# Fitting an antibody to the helices and strand edge of KhpA

An exposed strand edge needs hydrogen-bond partners, nonpolar side chains favor burial, and charged groups resist losing their water. This site on KhpA, an RNA-binding protein from Helicobacter, presents all three demands to an antibody Fv. All structures and binding effects described here are computed, and none has been tested experimentally.

Target sequence: MVEKFLETYVKKIVASPDKVSIRSSQGDGVRLLDVFVSVDDMGRVIGKDGRMIVSLKTFVSGCKAKDGMTYKITVHPCE

Starting antibody: VH: EVQLVESGGGLVQPGGSLRLSCVASGFTFSNNSMNWVRQAPGKGLEWLSYISSRGGSIYYADSVKGRFTISRDNAKNSMYLQMNSLRAEDTAVYYCVRLFTLTIEDDRWIQENSWGQGTLVTVSS VL: DIVMTQSPLSLPVTPGEPASISCRSSQSLLNGDVNFLDWYLQKPGQSPQLLIYLASNRASGVPDRFSGSGSGTDFTLKISRVEAEDVGVYYCMQSYNLYTFGQGTRLEIK

Modelled complex:
């Protein structure tokens, strides 16, 4: 599933992989992927000039995005 | 369209209590952390409190710690601020705010930021 | 606690001229390569609106005459040519550890 691949990818970026989780939902032809990471990892997830955070969409597109769905990825601090 | 609508403001005597409500729409409320921010008349913005998406983390500014309690009900898309032991210096417009959510669109990223219109609390004898 | 200090607190400007607002934090807002500093404008009678996030990124719909710069503890908001619609109070806010606003800078047309 795309969620599992994205989770694995994000866990390789962060210092606290045990705090990474993904919630997915779908509405109006859009698949929503809500990514949760430690507050201390937000800088790593954003990356210089935002290059790392943009790569999340590129990664999803390259792995499993053959279902015709539009993806929206949102990043949040974890609990 | 994102909307945040505060209610519950009004006139209250010192030592009294009020409960503010914020109803959210246009985004997945249960995945977003939320905040209260206030602004006393003619004064600057003061962050008051944070609640994580499911309430697992809650923080308060020192000025309100012990007197104010933030909560949320995700089934109702609502956030609350219970204000006890109110003082004259708590007189302010109170805003419901989403301050920090990052969304990736079309090889760009943006910070989602949403403010309500505020609800006025007046603490006066 | 992170203290945010703005200067000037009052900024009268002639229309068409540039404006610059300084914000200093009591500690570095840098985490990795990212500065956790935002800028807001509150126009008269309105709720605050985000102008610049994470030091230098313009929010959606914000004109390109607004720019943010700086790193660590020292940050600047610049308006290349002030227009009448830019009147209001400008706030910096740190988002490094919870949130703290600066005192605000009131921009007025003189």
């Amino acid at each position: 599933m795309v969620e599992k691949f994205l989770e694995t990818y994000v866990k390789k970026i962060v210092a606290s992989p045990d705090k990474v989780s993904i919630r997915s939902s779908q509405g109006d032809g859009v698949r929503l992927l809500d990514v949760f990471v430690s507050v201390d990892d937000m800088g790593r997830v954003i990356g210089k000039d935002g290059r790392m955070i943009v790569s999340l969409k590129t990664f999803v597109s390259g792995c499993k995005a053959k279902d015709g769905m539009t993806y929206k990825i949102t990043v949040h601090p974890c609990e | 369209e994102v909307q945040l609508v505060e209610s519950g403001g009004g006139l209250v005597q010192p030592g009294g209590s009020l409960r503010l409500s914020c109803v959210a729409s246009g985004f997945t409320f249960s995945n977003n952390s939320m905040n209260w921010v206030r602004q006393a008349p003619g004064k600057g913005l003061e962050w008051l409190s944070y609640i994580s998406s499911r309430g697992g983390s809650i923080y308060y500014a020192d000025s309100v710690k012990g007197r104010f309690t933030i909560s949320r009900d995700n089934a109702k898309n609502s956030m609350y601020l219970q204000m006890n032991s109110l003082r004259a210096e708590d007189t302010a417009v109170y805003y419901c705010v989403r301050l920090f959510t990052l969304t990736i669109e079309d090889d760009r990223w943006i910070q989602e930021n949403s403010w309500g219109q505020g609800t006025l609390v007046t603490v006066s004898s | 606690d992170i203290v945010m200090t703005q200067s000037p607190l009052s900024l009268p400007v002639t229309p068409g001229e540039p404006a610059s607002i300084s914000c200093r934090s009591s500690q570095s807002l840098l985490n990795g390569d990212v500065n956790f500093l935002d800028w807001y404008l509150q126009k008269p009678g309105q709720s605050p609106q985000l102008l610049i996030y994470l030091a230098s990124n313009r929010a959606s719909g914000v004109p390109d005459r607004f720019s943010g710069s700086g790193s660590g503890t020292d940050f600047t908001l610049k308006i290349s040519r002030v227009e009448a619609e830019d009147v209001g109070v400008y706030y910096c806010m740190q988002s490094y550890n919870l949130y703290t606003f600066g005192q605000g800078t009131r921009l007025e047309i003189k």

Numbering is sequential along each chain. Antibody residues are labelled heavy or light, and all others belong to the target.

Initially, the third heavy-chain loop, CDR-H3, pairs with the backbone of Ile73 and Val75 and reaches onto the helices. CDR-H1 meets Arg23 and Asp34, CDR-H2 surrounds Glu79, and CDR-L1 lies near Gly43. Each trial modifies the incumbent, the best design so far. Because mutations arrive together, their individual roles are inferences.

## Trial 1

This trial puts aspartate in place of heavy Asn31, methionine in place of heavy Phe100 and serine in place of light Val34. The asparagine hydrogen-bonds to Arg23 and Asp34, the phenylalanine touches Met42, and the valine meets Gly43 and Ile46.

The variant greatly underperforms the starting design in silico. Aspartate forms a salt bridge with Arg23 but lies near negative Asp34, while serine hardly reaches the helix. Repulsion and lost packing may outweigh methionine's added contact with Pro77.

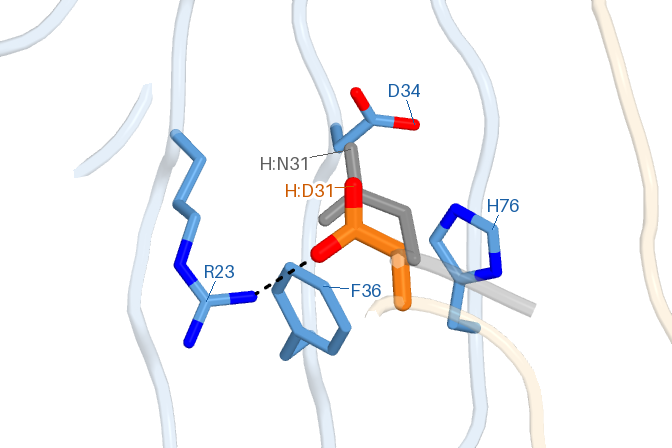
Aspartate (orange) in place of heavy Asn31 (gray), with target Arg23, Asp34, Phe36 and His76 (blue). Throughout, dashed lines are the polar contacts of just the one model drawn; some don't hold up in repeat predictions, and the text doesn't count them.

## Trial 2

The mutations are valine in place of both heavy Thr28 and heavy Leu102, and tyrosine in place of light Asn31. Only the leucine makes substantial contact, against Met42, Ile46 and Ile53.

A much weaker binder is expected. The complex cannot be modelled reliably, so contacts offer no explanation.

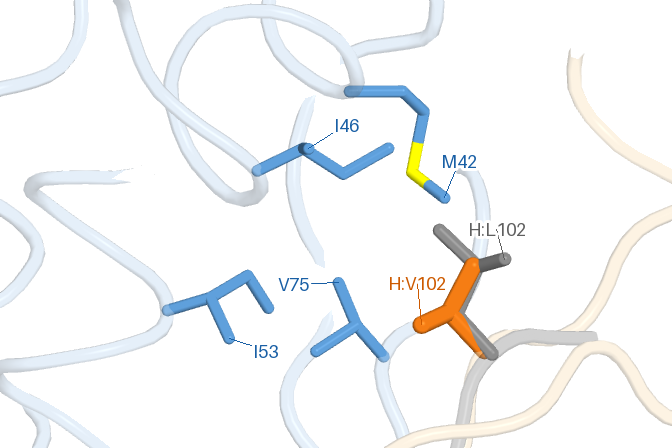
Valine in place of heavy Leu102, with Met42, Ile46, Ile53 and Val75.

## Trial 3

Leucine goes in place of heavy Ile104, lysine in place of heavy Arg108 and phenylalanine in place of light Val34. The isoleucine touches Ile53, Leu56, Lys57 and Ile73, the arginine has no lasting contact, and the valine covers Gly43 and Ile46.

This design underperforms in silico. Leucine loses packing against Lys57 and Ile73, phenylalanine shifts from Gly43 to Gly47, and hydrogen bonds to Glu79 disappear. Leucine also lacks beta branching, a fork next to the backbone that may favor strand pairing here.

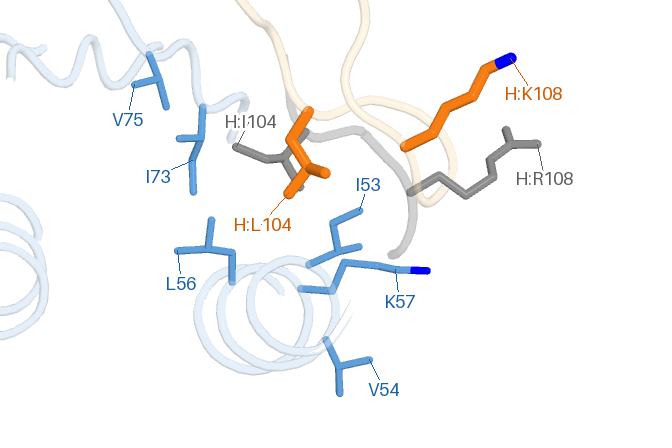
Leucine in place of heavy Ile104 and lysine in place of heavy Arg108, with Ile53, Leu56, Lys57 and Ile73.

## Trial 4

Here lysine stands in place of heavy Ser57, valine in place of heavy Ile104 and alanine in place of light Gly32. The serine bonds to the Glu79 backbone, the isoleucine lies between helix and strand, and the glycine lacks a stable contact.

The result is expected to be a stronger binder and becomes the incumbent. Lysine keeps the bond and adds packing against Glu79, valine preserves pairing with Ile73, and alanine reaches Gly43 and Arg44. Broader packing around an intact strand pairing plausibly explains the gain.

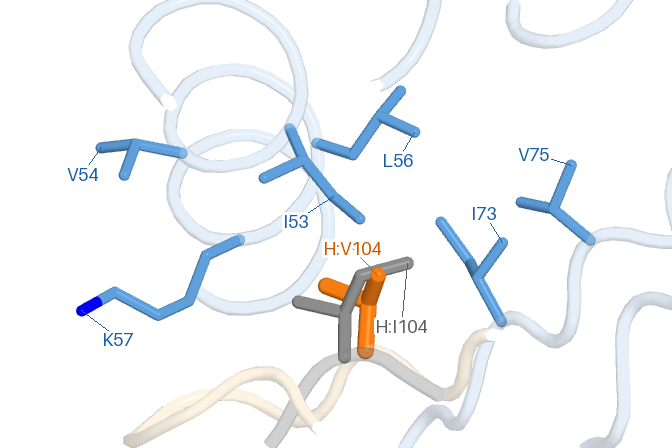
Valine in place of heavy Ile104, with Ile53, Leu56, Lys57 and Ile73.

## Trial 5

This variant carries asparagine in place of heavy Ser52, aspartate in place of heavy Phe100 and leucine in place of heavy Thr103. The original residues contact Glu79, Met42 and Lys72, respectively.

In silico, it underperforms by a wide margin. Asparagine and leucine keep those partners, but aspartate leaves Met42 for Pro77. Placing a charge against nonpolar surface is probably costly, as may be losing threonine's beta branch.

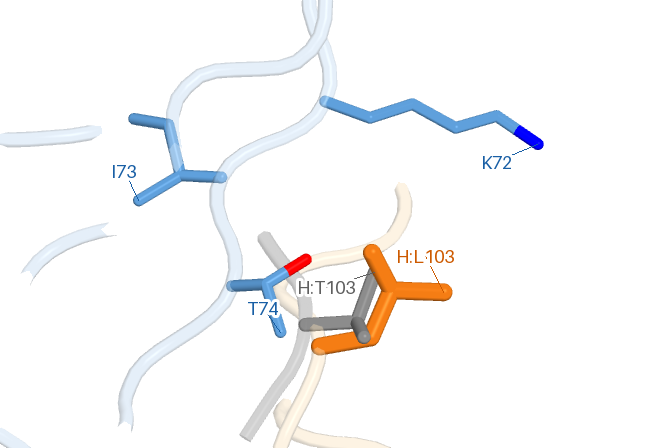
Leucine in place of heavy Thr103, with Lys72, Ile73 and Thr74.

## Trial 6

Serine goes in place of heavy Arg54, tyrosine in place of heavy Leu102 and arginine in place of light Tyr96. Heavy Arg54 touches Glu79 but sits near positive Arg23, the leucine covers Met42, Ile46 and Ile53, and light Tyr96 has no persistent partner.

The variant outperforms the incumbent in silico and replaces it. Serine hydrogen-bonds to Glu79 and probably relieves repulsion from Arg23. The new tyrosine retains Met42, Ile46 and backbone pairing with Val75, while light Arg96 shows no evident interface role.

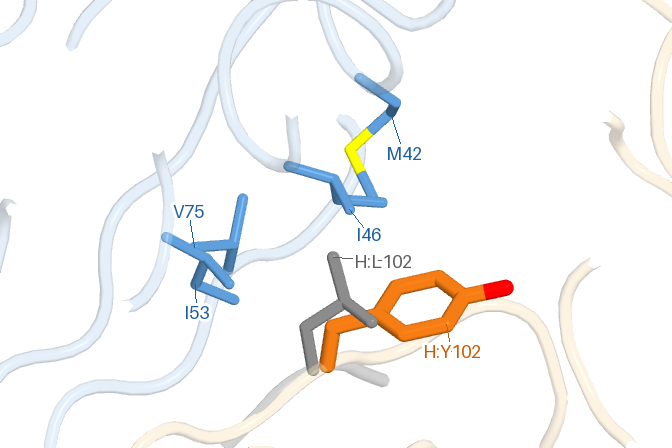
Tyrosine in place of heavy Leu102, with Met42, Ile46, Ile53 and Val75.

## Trial 7

The mutations are glutamine in place of heavy Ser30, glutamate in place of heavy Asp106 and aspartate in place of heavy Glu112. The serine's backbone bonds to Arg23, while the acids graze Lys57 and Lys72, respectively.

This combination is expected to be a weaker binder. Heavy Glu106 gains a backbone bond to Lys57, but the Arg23 bond disappears and heavy Val104 loses packing against Lys57 and Ile73, apparently an unfavorable exchange.

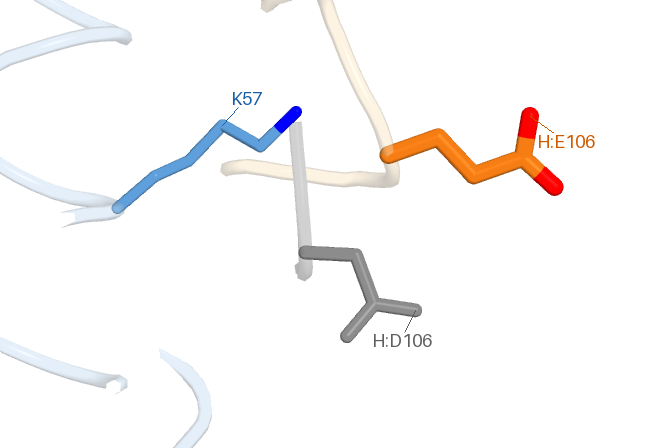
Glutamate in place of heavy Asp106, with Lys57.

## Trial 8

This trial puts leucine in place of heavy Tyr102, asparagine in place of heavy Trp109 and glutamine in place of heavy Glu112. The tyrosine covers Met42 and Ile46, the tryptophan spans Ile46, Asp49, Gly50, Ile53 and Val54, and the glutamate brushes Lys72.

The design underperforms severely in silico. Leucine still pairs with Val75, but glutamine is disengaged and asparagine only skims the surface that tryptophan covers. Losing the large ring is the likeliest cause.

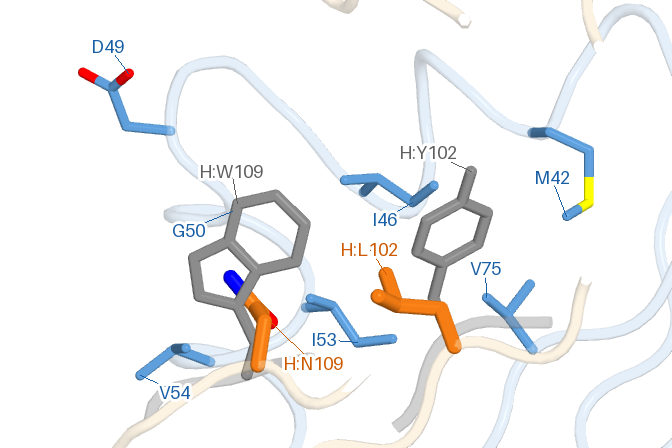
Leucine in place of heavy Tyr102 and asparagine in place of heavy Trp109, with Met42, Ile46, Gly50 and Ile53.

## Trial 9

Phenylalanine goes in place of both heavy Ser33 and light Leu54, and arginine in place of heavy Ser54. In that order, the old residues graze Pro77, touch Ile46 and hydrogen-bond to Glu79.

A weaker binder is expected. The heavy-chain ring meets Pro77 and Cys78, and the light-chain ring keeps Ile46. However, arginine returns positive charge beside Arg23 and light Phe36 loses Met42, which may outweigh the added packing.

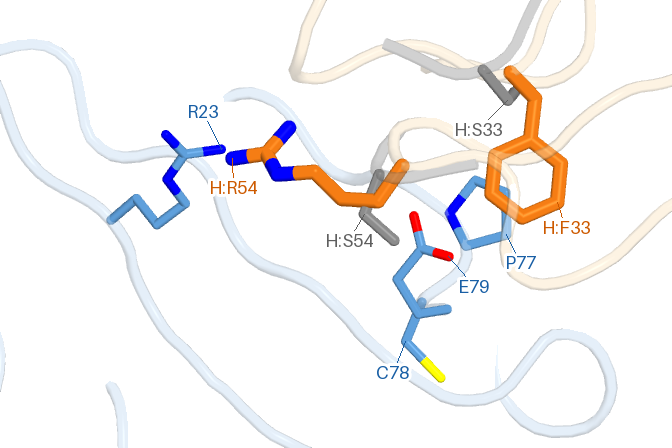
Arginine in place of heavy Ser54 and phenylalanine in place of heavy Ser33, with Arg23, Pro77, Cys78 and Glu79.

## Trial 10

Here histidine stands in place of heavy Tyr50, glutamine in place of heavy Ser54 and valine in place of heavy Tyr102. The outgoing residues respectively brush Pro77, bond to Glu79, and cover Met42 and Ile46.

In silico, the variant underperforms. Histidine finds no lasting partner, glutamine lacks serine's side-chain bond, and valine trades Met42 for Ile53. Together with trial 2, this suggests that valine is too short here.

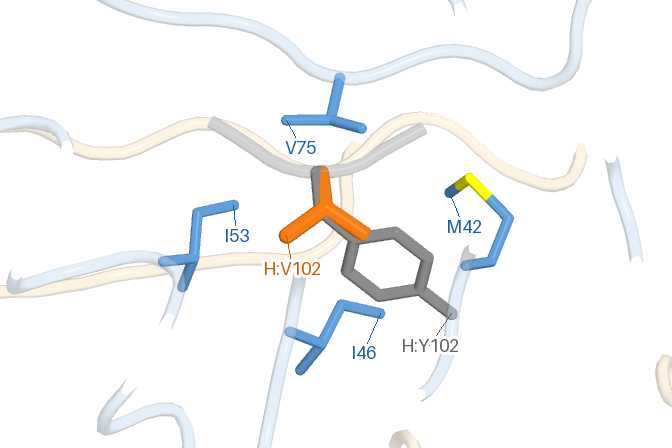
Valine in place of heavy Tyr102, with Met42, Ile46, Ile53 and Val75.

## Trial 11

This variant has isoleucine in place of heavy Thr103, glutamate in place of heavy Asp106 and leucine in place of light Val34. The threonine touches Lys72 and hydrogen-bonds to Thr74, the aspartate grazes Lys57, and the valine meets Gly43, Ile46 and Gly47.

It is expected to be a far weaker binder, although those contacts all persist except the Thr74 bond. Isoleucine keeps beta branching but lacks a hydroxyl, suggesting that threonine's polar group matters.

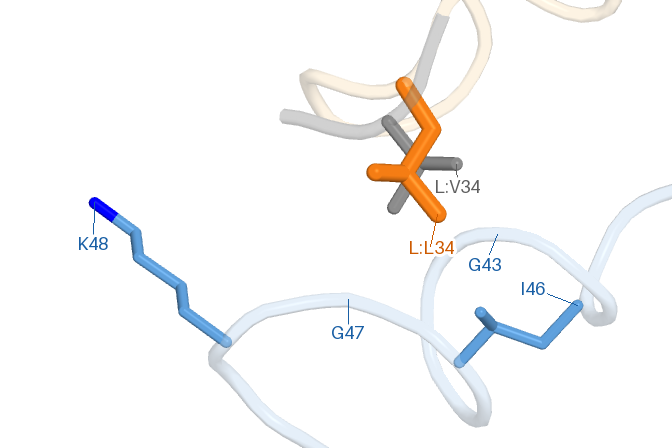
Leucine in place of light Val34, with Gly43, Ile46, Gly47 and Lys48.

## Trial 12

Threonine goes in place of heavy Asn31, leucine in place of heavy Thr103 and methionine in place of heavy Val104. The asparagine bonds to Arg23 and Asp34, heavy Thr103 bonds to Thr74, and the valine touches Ile53, Lys57 and Ile73.

The design greatly underperforms in silico. Those hydrogen bonds give way to simple packing, and methionine leaves Ile53 and Lys57 for Leu56. Packing alone seems a poor substitute for matched polar groups.

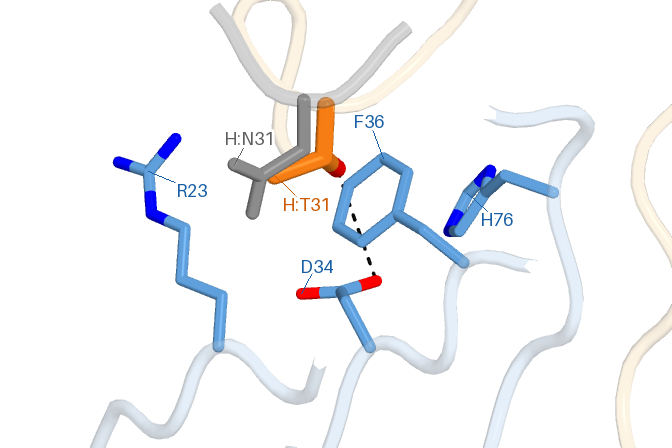
Threonine in place of heavy Asn31, with Arg23, Asp34, Phe36 and His76.

## Trial 13

The mutations are glutamate in place of heavy Ser30, methionine in place of heavy Asp107 and tyrosine in place of light Asn31. The serine's backbone bonds to Arg23, the aspartate has no regular partner, and the asparagine bonds to the Asp40 backbone.

A much weaker binder is expected. Methionine reaches Ile53, Val54 and Lys57, and tyrosine adds a bond to Arg44, but the serine's bond and heavy Val104's packing vanish. Methionine may compete with that valine for the same surface.

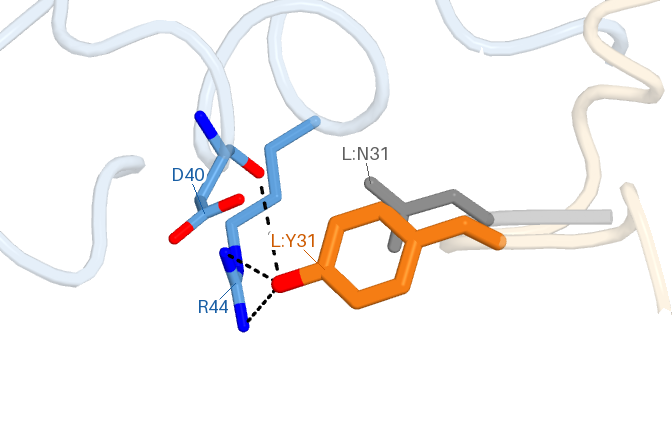
Tyrosine in place of light Asn31, with Asp40 and Arg44.

## Trial 14

This trial puts asparagine in place of heavy Ser30, glutamine in place of heavy Trp109 and glycine in place of light Asp33. The old residues contact Arg23, the patch around Gly50, and Lys48, respectively.

In silico, the variant underperforms badly. Asparagine preserves the Arg23 bond, but glutamine and glycine scarcely reach the target. New salt bridges elsewhere, to Asp40, Lys57 and Lys72, apparently cannot repay the lost packing.

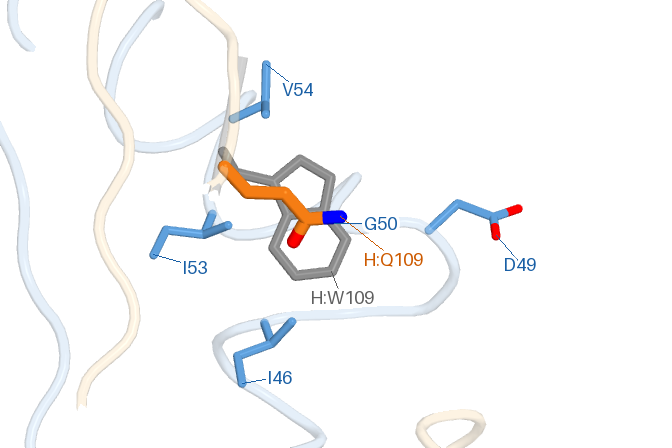
Glutamine in place of heavy Trp109, with Ile46, Asp49, Gly50, Ile53 and Val54.

## Trial 15

Arginine goes in place of heavy Tyr50, serine in place of heavy Gly55 and leucine in place of heavy Phe100. The tyrosine grazes Pro77, the glycine grazes Glu79, and the phenylalanine touches Val39, Met42 and Pro77.

Predicted binding is essentially unchanged, and the incumbent stays. Leucine retains only Pro77 and serine is disengaged, but arginine bonds to the Glu79 backbone, so gains and losses may cancel.

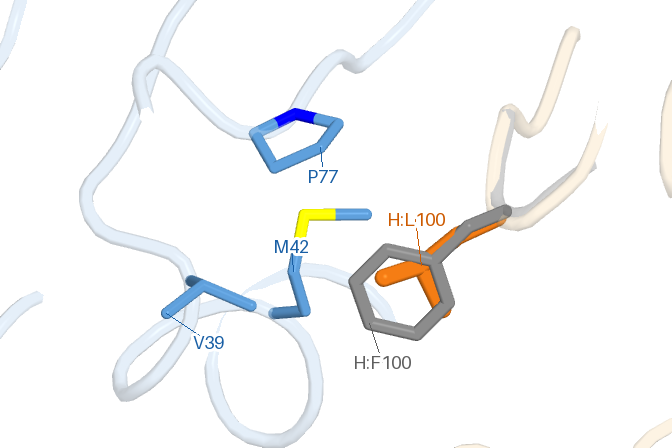
Leucine in place of heavy Phe100, with Val39, Met42 and Pro77.

## The resulting design

The best design comes from trial 6 and retains the mutations of trial 4. Carrying heavy Ser54, heavy Lys57, heavy Tyr102, heavy Val104, light Ala32 and light Arg96, it has a confidently modelled interface and is expected to be a far stronger binder than the starting antibody.

Final sequence: VH: EVQLVESGGGLVQPGGSLRLSCVASGFTFSNNSMNWVRQAPGKGLEWLSYISSSGGKIYYADSVKGRFTISRDNAKNSMYLQMNSLRAEDTAVYYCVRLFTYTVEDDRWIQENSWGQGTLVTVSS VL: DIVMTQSPLSLPVTPGEPASISCRSSQSLLNADVNFLDWYLQKPGQSPQLLIYLASNRASGVPDRFSGSGSGTDFTLKISRVEAEDVGVYYCMQSRNLYTFGQGTRLEIK

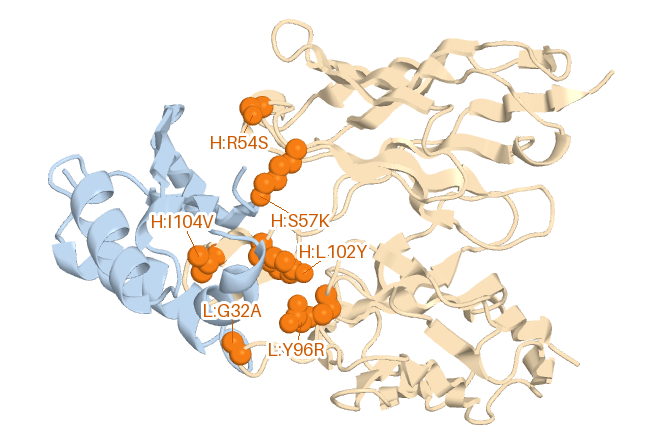
The final complex, with KhpA pale blue, the antibody pale orange and mutated side chains as orange spheres.

## What the predictions favor

The predictions favor a CDR-H3 that pairs with the strand edge while covering the helices. That means a large side chain such as tyrosine at heavy 102, hydroxyl-bearing threonine at heavy 103, compact beta-branched valine at heavy 104 and tryptophan at heavy 109. Heavy 100 appears to suit a nonpolar residue, though not necessarily an aromatic one.

Around this core, they favor neutral hydrogen bonders near Arg23, namely asparagine at heavy 31 and serine at heavy 54, with heavy Lys57 against Glu79. Small nonpolar residues, alanine at light 32 and valine at light 34, fit the helix around Gly43.

Although no mutation is tested alone, the predictions argue against like charges beside Arg23 or Asp34, smaller polar replacements for heavy Trp109, nonpolar replacements for heavy Thr103, and new peripheral contacts gained at the expense of core packing.